# An antibody Fv against bacterial 3-dehydroquinate dehydratase

The target was bacterial 3-dehydroquinate dehydratase, an enzyme of the shikimate pathway. Its binding site was formed mainly by loops and helices, with a small contribution from strands.

Target sequence: MKLLIMNGPNLNLLGQREKDIYGERSFDSYLQELKGMFPEVELDYFQSNVEGELINRIHEARGVYNGVILNAGGYTHTSVALADAIGGVQELVPVVEVHISCILAREEFRHISLIAPKCKGSVMGFGLDSYRLAILSFL

Starting Fv: VH: EVQLVQSGAEVKKPGSSVKVSCKASGYTSNKYIMHWVRQAPGQGLEWIGEIVPLFDLIKYNQKFKDRATLTVDKSTSTAYMELSSLRSEDTAVYYCARADLLSEDTAFRVWGQGTLVTVSS VL: DIQMTQSPSSVSASVGDRVTITCKASQSISFELAWYQQKPGKSPKLLIYKLFGLASGVPSRFSDSGSGTDFTLTISSLQPEDFATYFCQQHYKGSATFGGGTKVEIK

Computed backbone of the complex, before any changes:
Amino acid sequence: MKLLIMNGPNLNLLGQREKDIYGERSFDSYLQELKGMFPEVELDYFQSNVEGELINRIHEARGVYNGVILNAGGYTHTSVALADAIGGVQELVPVVEVHISCILAREEFRHISLIAPKCKGSVMGFGLDSYRLAILSFL
Amino acid sequence: EVQLVQSGAEVKKPGSSVKVSCKASGYTSNKYIMHWVRQAPGQGLEWIGEIVPLFDLIKYNQKFKDRATLTVDKSTSTAYMELSSLRSEDTAVYYCARADLLSEDTAFRVWGQGTLVTVSS
Amino acid sequence: DIQMTQSPSSVSASVGDRVTITCKASQSISFELAWYQQKPGKSPKLLIYKLFGLASGVPSRFSDSGSGTDFTLTISSLQPEDFATYFCQQHYKGSATFGGGTKVEIK
């Protein structure tokens, strides 16, 4: 099984503030842990702050990936274009959306996900473990 | 890099209103959350409210909801906080502070220099 | 409303000391906590947001721990520029509340 993990704006900075061997922990460090937990799954990773790059990468997943795990950051609440891209590929490449926090416990504008209706499902509120739970949803 | 520059100090009489401006320098988008916070002399920080220009959403601290008005002039990238029916207890430094709408992180990352408002008879 | 109880209100310390400041929320705020530093006459400055770590330019002697309701800011070896007031802040459920502040003073 081949899955693509996609992170939107500023999520390249995401990680625990605990020390790593030579500096701060990044999402790349967590990604290696995920690969170790799921050796039977081929995990690829993409991050962009640019809406159009996220859209293009969703399109490119067709015929390549069995599923996409997407944390779109604030584009979750703002991007009709990203929602349309997800909807356009959903029959071939199901998307599971993830959020680090529970968006219903956040600002009012975050209570609505434009992308969720086009997704296979949503996982939120478990911190970094949200990604692990999203991988499990495809197995 | 965004800097927030606030209007100058003001002296007001009780019962009047004050309108503090907060202008973002450099190129900015409307994808931000603007917060207003005050600090009375010798005291801690008190959140007044927030405005989200992209969605035209405003949320006020319950304490201020009947007296505070938050607005943004998008053409000039200038936020305003107006506080009416001033009393001596409203003497404080008023700050604007900005968070990134597109980030899951909602920390107040950029702060204005503060505006002292003094209310005296 | 979520109340933030910060302690101690002040601490006297010497350069090189370890300083610990605690912040307690009246209900769980998960990991939605930030720490700010404020020097006299200046605006607050972000030090740490729990989920994203140290803000740009903040030295590694600053660290935090905790989740749910109990949070701690630690300065591992106090420096002269660290004498300031520190505030915790929650922004859970779309409103913001600050702790009362902790003034770190030279002994």
């Amino acid at each position: 099984m081949k899955l693509l993990i996609m992170n939107g704006p500023n999520l390249n900075l995401l990680g625990q503030r605990e020390k790593d061997i030579y500096g701060e922990r990044s999402f790349d460090s967590y990604l290696q842990e995920l690969k170790g937990m799921f050796p039977e799954v081929e995990l690829d990773y993409f991050q962009s702050n640019v809406e159009g790059e996220l859209i293009n990468r969703i399109h490119e997943a067709r015929g390549v990936y069995n599923g996409v795990i997407l944390n779109a950051g604030g584009y979750t609440h703002t991007s009709v274009a990203l929602a349309d891209a997800i909807g356009g590929v959903q029959e071939l490449v199901p998307v599971v959306e993830v959020h680090i926090s529970c968006i219903l416990a956040r600002e009012e504008f975050r209570h609505i996900s434009l992308i969720a209706p086009k997704c296979k499902g949503s996982v939120m509120g478990f911190g970094l473990d949200s990604y692990r739970l999203a991988i499990l949803s495809f197995l | 890099e965004v800097q927030l520059v606030q209007s100058g100090a003001e002296v007001k009489k009780p019962g009047s209103s004050v309108k503090v401006s907060c202008k973002a320098s450099g190129y900015t988008s409307n994808k931000y959350i603007m917060h207003w916070v005050r600090q009375a002399p010798g005291q801690g920080l008190e959140w007044i409210g927030e405005i989200v220009p992209l969605f035209d959403l405003i949320k006020y601290n319950q304490k201020f909801k009947d007296r505070a008005t938050l607005t943004v002039d998008k053409s000039t990238s200038t936020a305003y906080m107006e506080l009416s029916s001033l009393r001596s207890e409203d003497t404080a430094v008023y700050y604007c502070a900005r968070a990134d709408l597109l980030s899951e992180d909602t920390a107040f990352r950029v702060w204005g220099q503060g505006t002292l408002v003094t209310v005296s008879s | 409303d979520i109340q933030m109880t910060q302690s101690p209100s002040s601490v006297s310390a010497s350069v090189g000391d370890r300083v610990t400041i605690t912040c307690k929320a009246s209900q769980s705020i998960s990991f939605e906590l930030a720490w700010y530093q404020q020097k006299p006459g200046k605006s607050p400055k972000l030090l740490i947001y729990k989920l994203f770590g140290l803000a740009s330019g903040v030295p590694s002697r600053f660290s935090d721990s905790g989740s749910g309701t109990d949070f701690t800011l630690t300065i591992s070896s106090l420096q002269p520029e660290d004498f300031a007031t520190y505030f915790c802040q929650q922004h859970y459920k779309g409103s913001a509340t600050f702790g009362g502040g902790t003034k770190v003073e030279i002994k």

The site took in P9–Q16, N71–T78, H99–S101, A105–R110 and G127. Binder residues are marked VH or VL throughout, and unmarked residues belong to the target. Numbering runs sequentially along each chain and follows no antibody scheme. All structures and effects on binding came from a computer model's assessment of the interface, and none was measured. Each variant was compared with the baseline, the best design up to that point.

## Light-chain loops and the heavy-chain contact near G74

VL Y92I was predicted to be tolerated, and the starting design remained the baseline. In CDR-L3, the tyrosine had rested against A105, whereas isoleucine only grazed it. VL F31 also lost its contact with I100. Neither loss registered, suggesting that an aromatic ring at VL position 92 was dispensable.

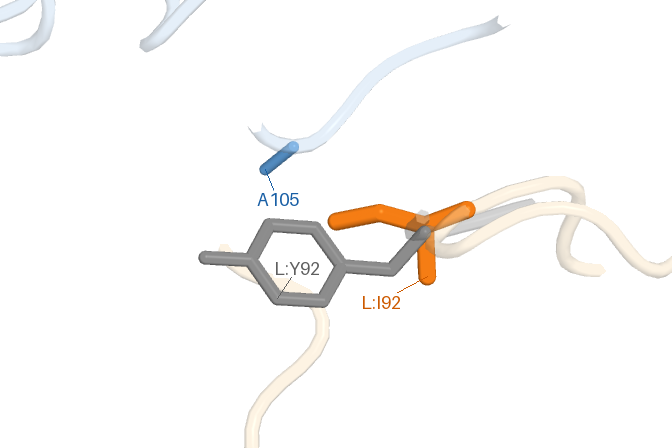
VL Y92I is shown beside A105, with the old side chain in gray, the new one in orange and the target in blue. Only one of the repeated predictions is pictured each time, with dashes for its possible hydrogen bonds; a bond that most other predictions lack is treated as absent in the text.

VH E50R/L54S/L102H was expected to be a far weaker binder and was dropped. In CDR-H2, VH E50 and VH L54 had made only marginal contact with E107 and T78, respectively. VH L102 in CDR-H3 had lain against P9, G74 and Y75, with a main-chain hydrogen bond to G74. Placing a polar histidine there was a plausible cause, but the variant could not be reliably positioned on the target and the edits were not separated.

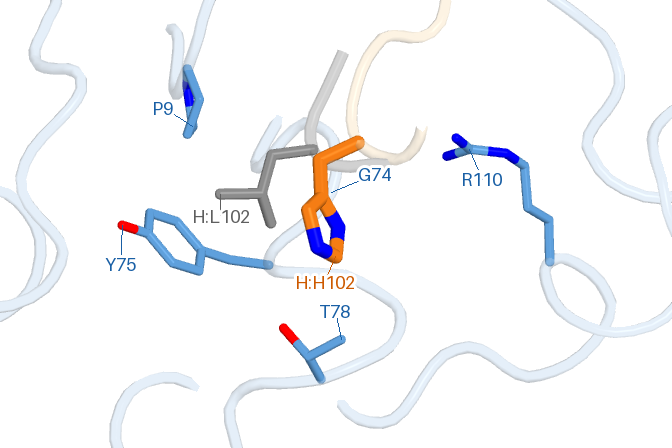
VH L102H is shown with P9, G74, Y75, T78 and R110.

VL L51D left predicted binding about the same and was not kept. The CDR-L2 leucine had made hydrophobic contact with L14 and I100. Aspartate gave this up, while its backbone formed a hydrogen bond with that of G15 and VL E32 settled against R106. The gains may have offset the loss, or the leucine may have contributed little.

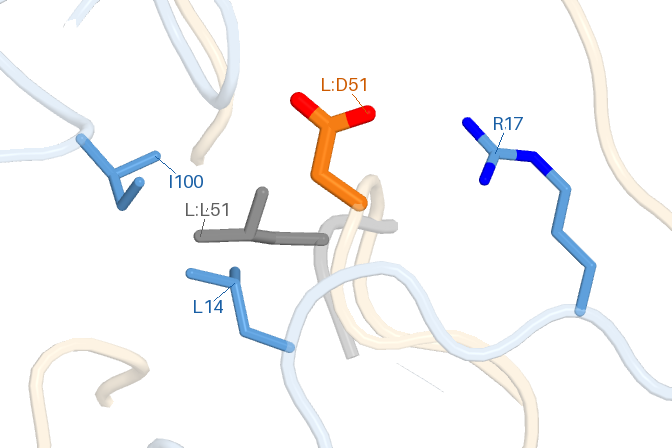
VL L51D is shown with L14, R17 and I100.

VL H91R was neither superior nor inferior by the score, so the baseline stood. The CDR-L3 histidine had leaned on E107, and arginine formed a salt bridge with it. Pairing charges requires removing some of their surrounding water, a cost that may have cancelled the attraction.

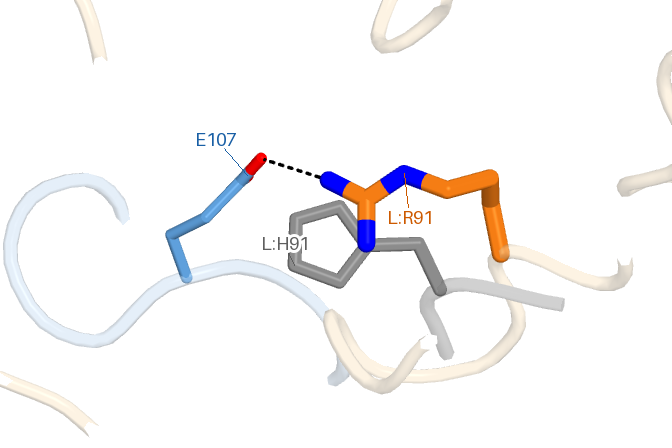
VL H91R is shown beside E107.

## CDR-H3 beside R106 and P9

VH T106P was predicted to strengthen binding and became the baseline. Threonine had only skimmed R106 and E107, whereas proline sat against R106. That contact was faint in later models of the baseline, so the benefit may also have come from proline restricting the backbone of CDR-H3.

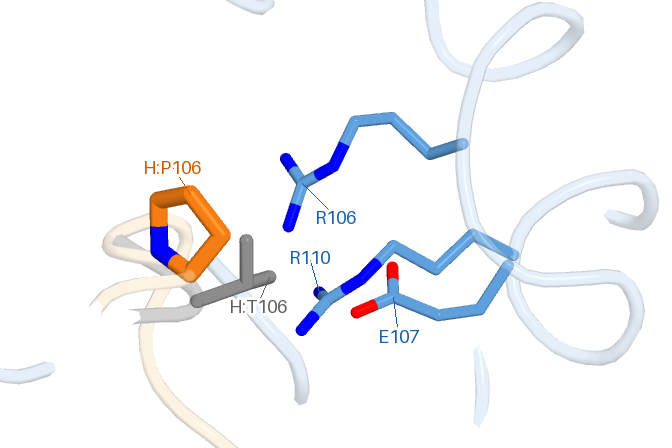
VH T106P is shown with R106, E107 and R110.

VH S103Y was expected to enhance affinity and was carried forward with the proline. Tyrosine preserved serine's contact with N10 and its backbone hydrogen bond to R110, and also reached P9. Aromatic rings pair well with proline rings, which may explain the gain. Next door, VH E104 acquired hydrogen bonds to the side chain and backbone of S101, and VL F31 also met S101. Hydrogen bonds from VH D100 to N10 and from VH E104 to H99 were lost.

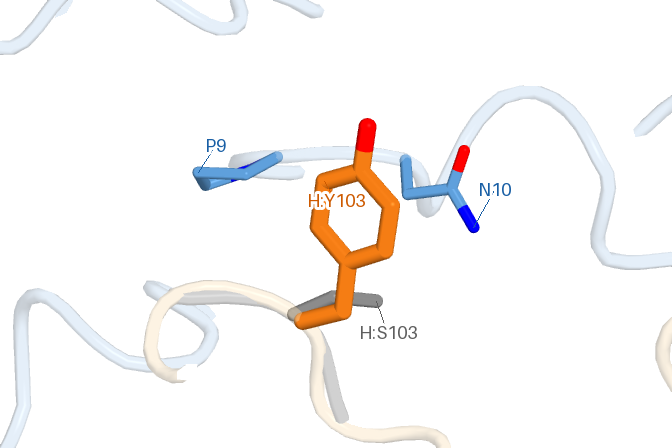
VH S103Y is shown with P9 and N10.

VH K31Y/Y103S/P106D was inferior by the score and was discarded. In CDR-H1, tyrosine reached T78 where lysine had made no lasting contact. However, the return to serine gave up P9, and aspartate put a negative charge close to E107. VH E104 lost a hydrogen bond to S101, while VL E32 gained one. Removing both earlier improvements probably outweighed anything the new tyrosine offered.

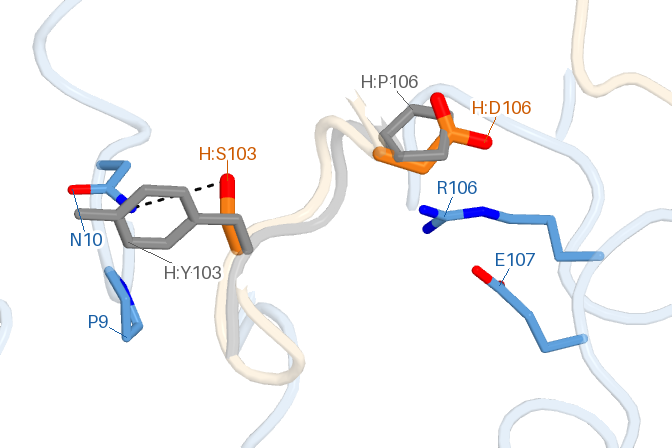
VH Y103S/P106D is shown with P9, N10, R106 and E107.

## CDR-L3 and the center of CDR-H3

VL K93M was predicted to be tolerated but was not adopted. Methionine retained the main-chain hydrogen bond with A105 and added some packing there. A bond between backbones needs no particular side chain, which may explain the indifference.

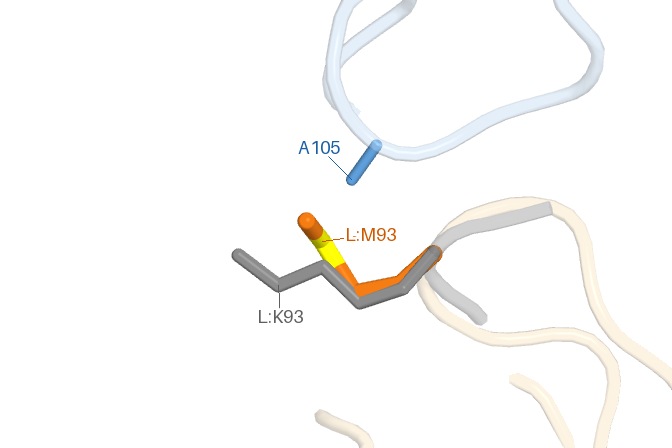
VL K93M is shown beside A105.

VH L101W was predicted to be severely damaging and was rejected. Leucine had nestled against F109, a ring also contacted by VH I33, VH V52, VH F55 and VH L57. With tryptophan, the model found no trustworthy binding arrangement. Since both side chains are hydrophobic, the likeliest explanation was that the rigid indole was too large for this cluster.

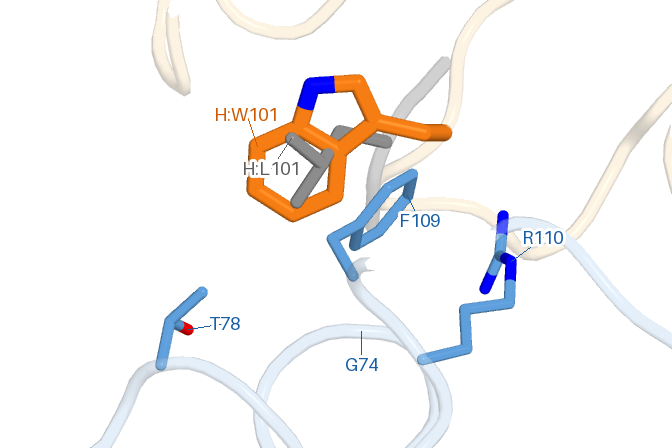
VH L101W is shown with G74, T78, F109 and R110.

VH P106L with VL Y92T/G94M was expected to reduce affinity sharply, and the baseline was retained. Leucine made fuller contact with R106 and E107 than proline had. Threonine, however, scarcely reached A105, and methionine lost the main-chain hydrogen bond that VL G94 had made with it. VH E104 gained contact with L11 but lost H99 and its hydrogen bond to N71, and VH I33 parted from E107. Replacing both a proline and a glycine may have reshaped the loops, although no single edit could be blamed.

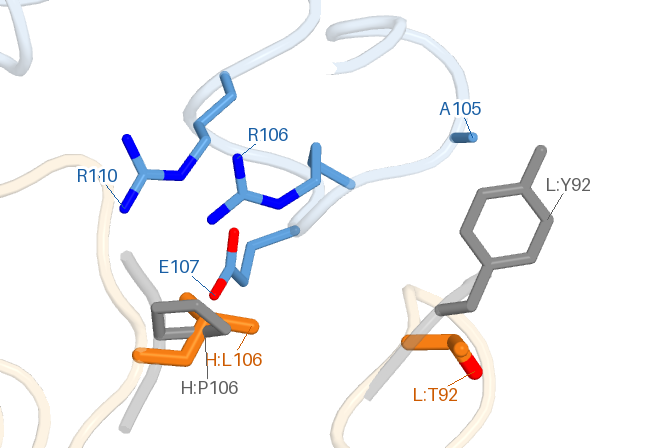
VH P106L and VL Y92T are shown with A105, R106, E107 and R110.

VH Y103D/E104Y with VL F52V was far inferior by the score and was set aside. VH E104 had been hydrogen-bonded to N71, S101 and the backbone of I100 and S101, a network that tyrosine would be unlikely to reproduce. The other edits removed the ring lying against P9 and N10, and the CDR-L2 ring covering L11, L13, L14 and I100. No dependable complex emerged, so the share of each loss was unknown.

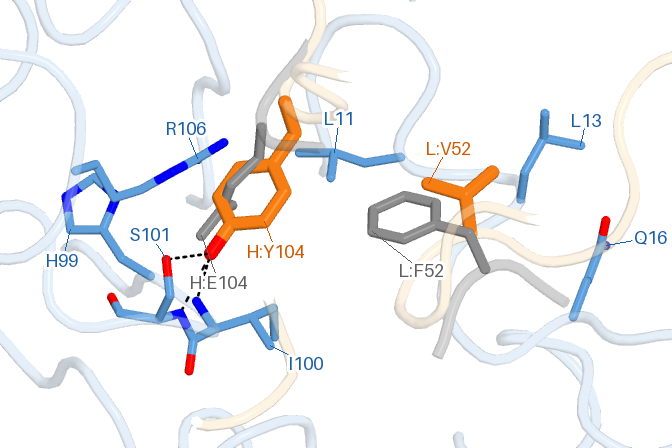
VH E104Y and VL F52V are shown with L11, L13, H99, I100, S101 and R106.

VH D100T/P106D with VL F31R was predicted to weaken binding greatly and was not kept. Both heavy-chain positions had made only light contact before. Threonine now formed a backbone hydrogen bond to R110, and the new aspartate made salt bridges with R106 and R110. In CDR-L1, however, phenylalanine had covered I100, S101 and G127, while arginine merely brushed G127. VH F55, VH L57 and VH L102 lost contact with T78, E108 and G74, respectively, and VH E50 approached the like-charged E107. The new charge pairs apparently could not repay such widespread loss of packing.

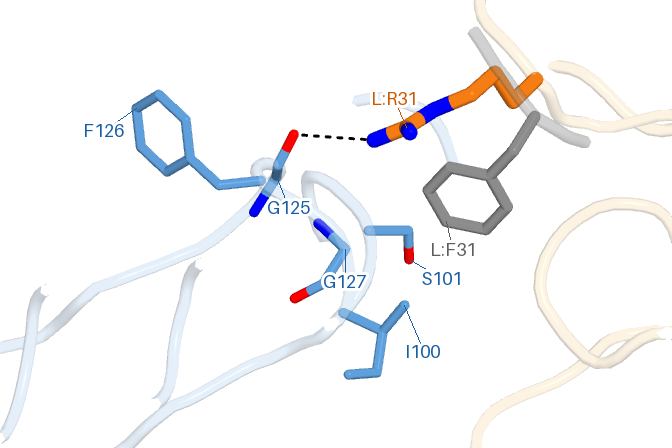
VL F31R is shown with I100, S101 and G125–G127.

## The T78 side and the rim of the interface

VH K31Y/I58T/D100N was predicted to be advantageous and became the baseline. Tyrosine again lay against T78, which lysine had not engaged. Neither residue at VH position 58 made lasting contact, and asparagine, like aspartate before it, only grazed R110. VL G94 lost its main-chain hydrogen bond with A105. The T78 contact was the most visible gain, but VH K31Y was never tested alone and had also appeared in an inferior variant, so the credit belonged to the set.

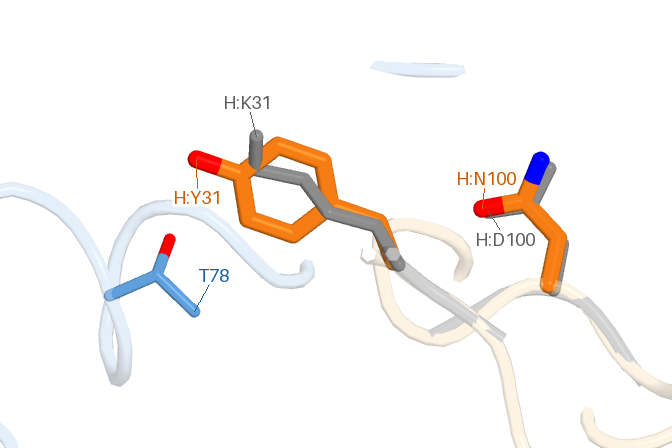
VH K31Y/D100N is shown with T78.

VL K93M, tried again on this baseline, made no appreciable difference to predicted binding and was left out. Both lysine and methionine touched A105 and held the main-chain hydrogen bond, again suggesting that the positive charge mattered little.

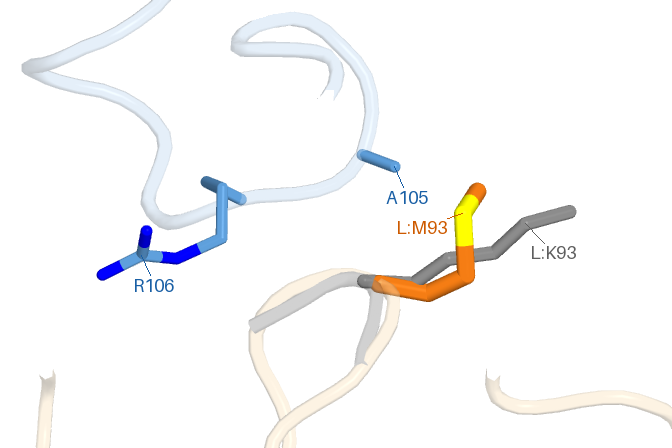
VL K93M is shown with A105 and R106.

VL L54Q was neutral by the score, and the baseline was unchanged. This CDR-L2 position exchanged a glancing contact with Q16 for one with K19, and was probably too peripheral for the swap to matter.

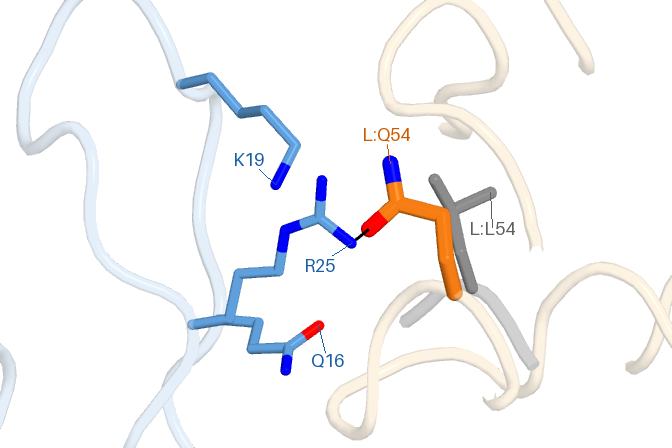
VL L54Q is shown with Q16, K19 and R25.

## The interface as a whole

The best design carried VH K31Y/I58T/D100N/S103Y/T106P and an unchanged VL. It was expected to be a far stronger binder than the starting Fv, and its interface was modelled with confidence.

Final Fv: VH: EVQLVQSGAEVKKPGSSVKVSCKASGYTSNYYIMHWVRQAPGQGLEWIGEIVPLFDLTKYNQKFKDRATLTVDKSTSTAYMELSSLRSEDTAVYYCARANLLYEDPAFRVWGQGTLVTVSS VL: DIQMTQSPSSVSASVGDRVTITCKASQSISFELAWYQQKPGKSPKLLIYKLFGLASGVPSRFSDSGSGTDFTLTISSLQPEDFATYFCQQHYKGSATFGGGTKVEIK

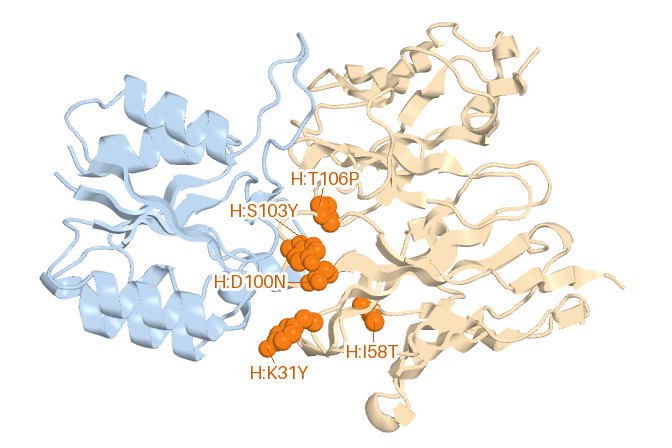
The final complex is shown with the target in pale blue, the binder in pale orange and the side chains that differ from the start as orange spheres.

The predictions favored an interface built around CDR-H3. The clearest preferences, each from a single edit, were tyrosine at VH 103 against P9 and N10, proline at VH 106 near R106, and leucine over tryptophan at VH 101 in the hydrophobic cluster around F109. Combined edits gave less direct support for keeping hydrophobic VH L102 by G74 and Y75, the carboxylate of VH E104 by N71 and S101, and the rings of VL F31 and VL F52 around I100. They also favored VH Y31 at T78, together with VH T58 and VH N100.

The substitutions tried singly at VL 51, 54, 91, 92 and 93 were tolerated but brought no predicted gain. The predictions argued against extra bulk at VH 101, against replacing several central CDR-H3 and neighboring contacts at once, and against trading close packing for salt bridges.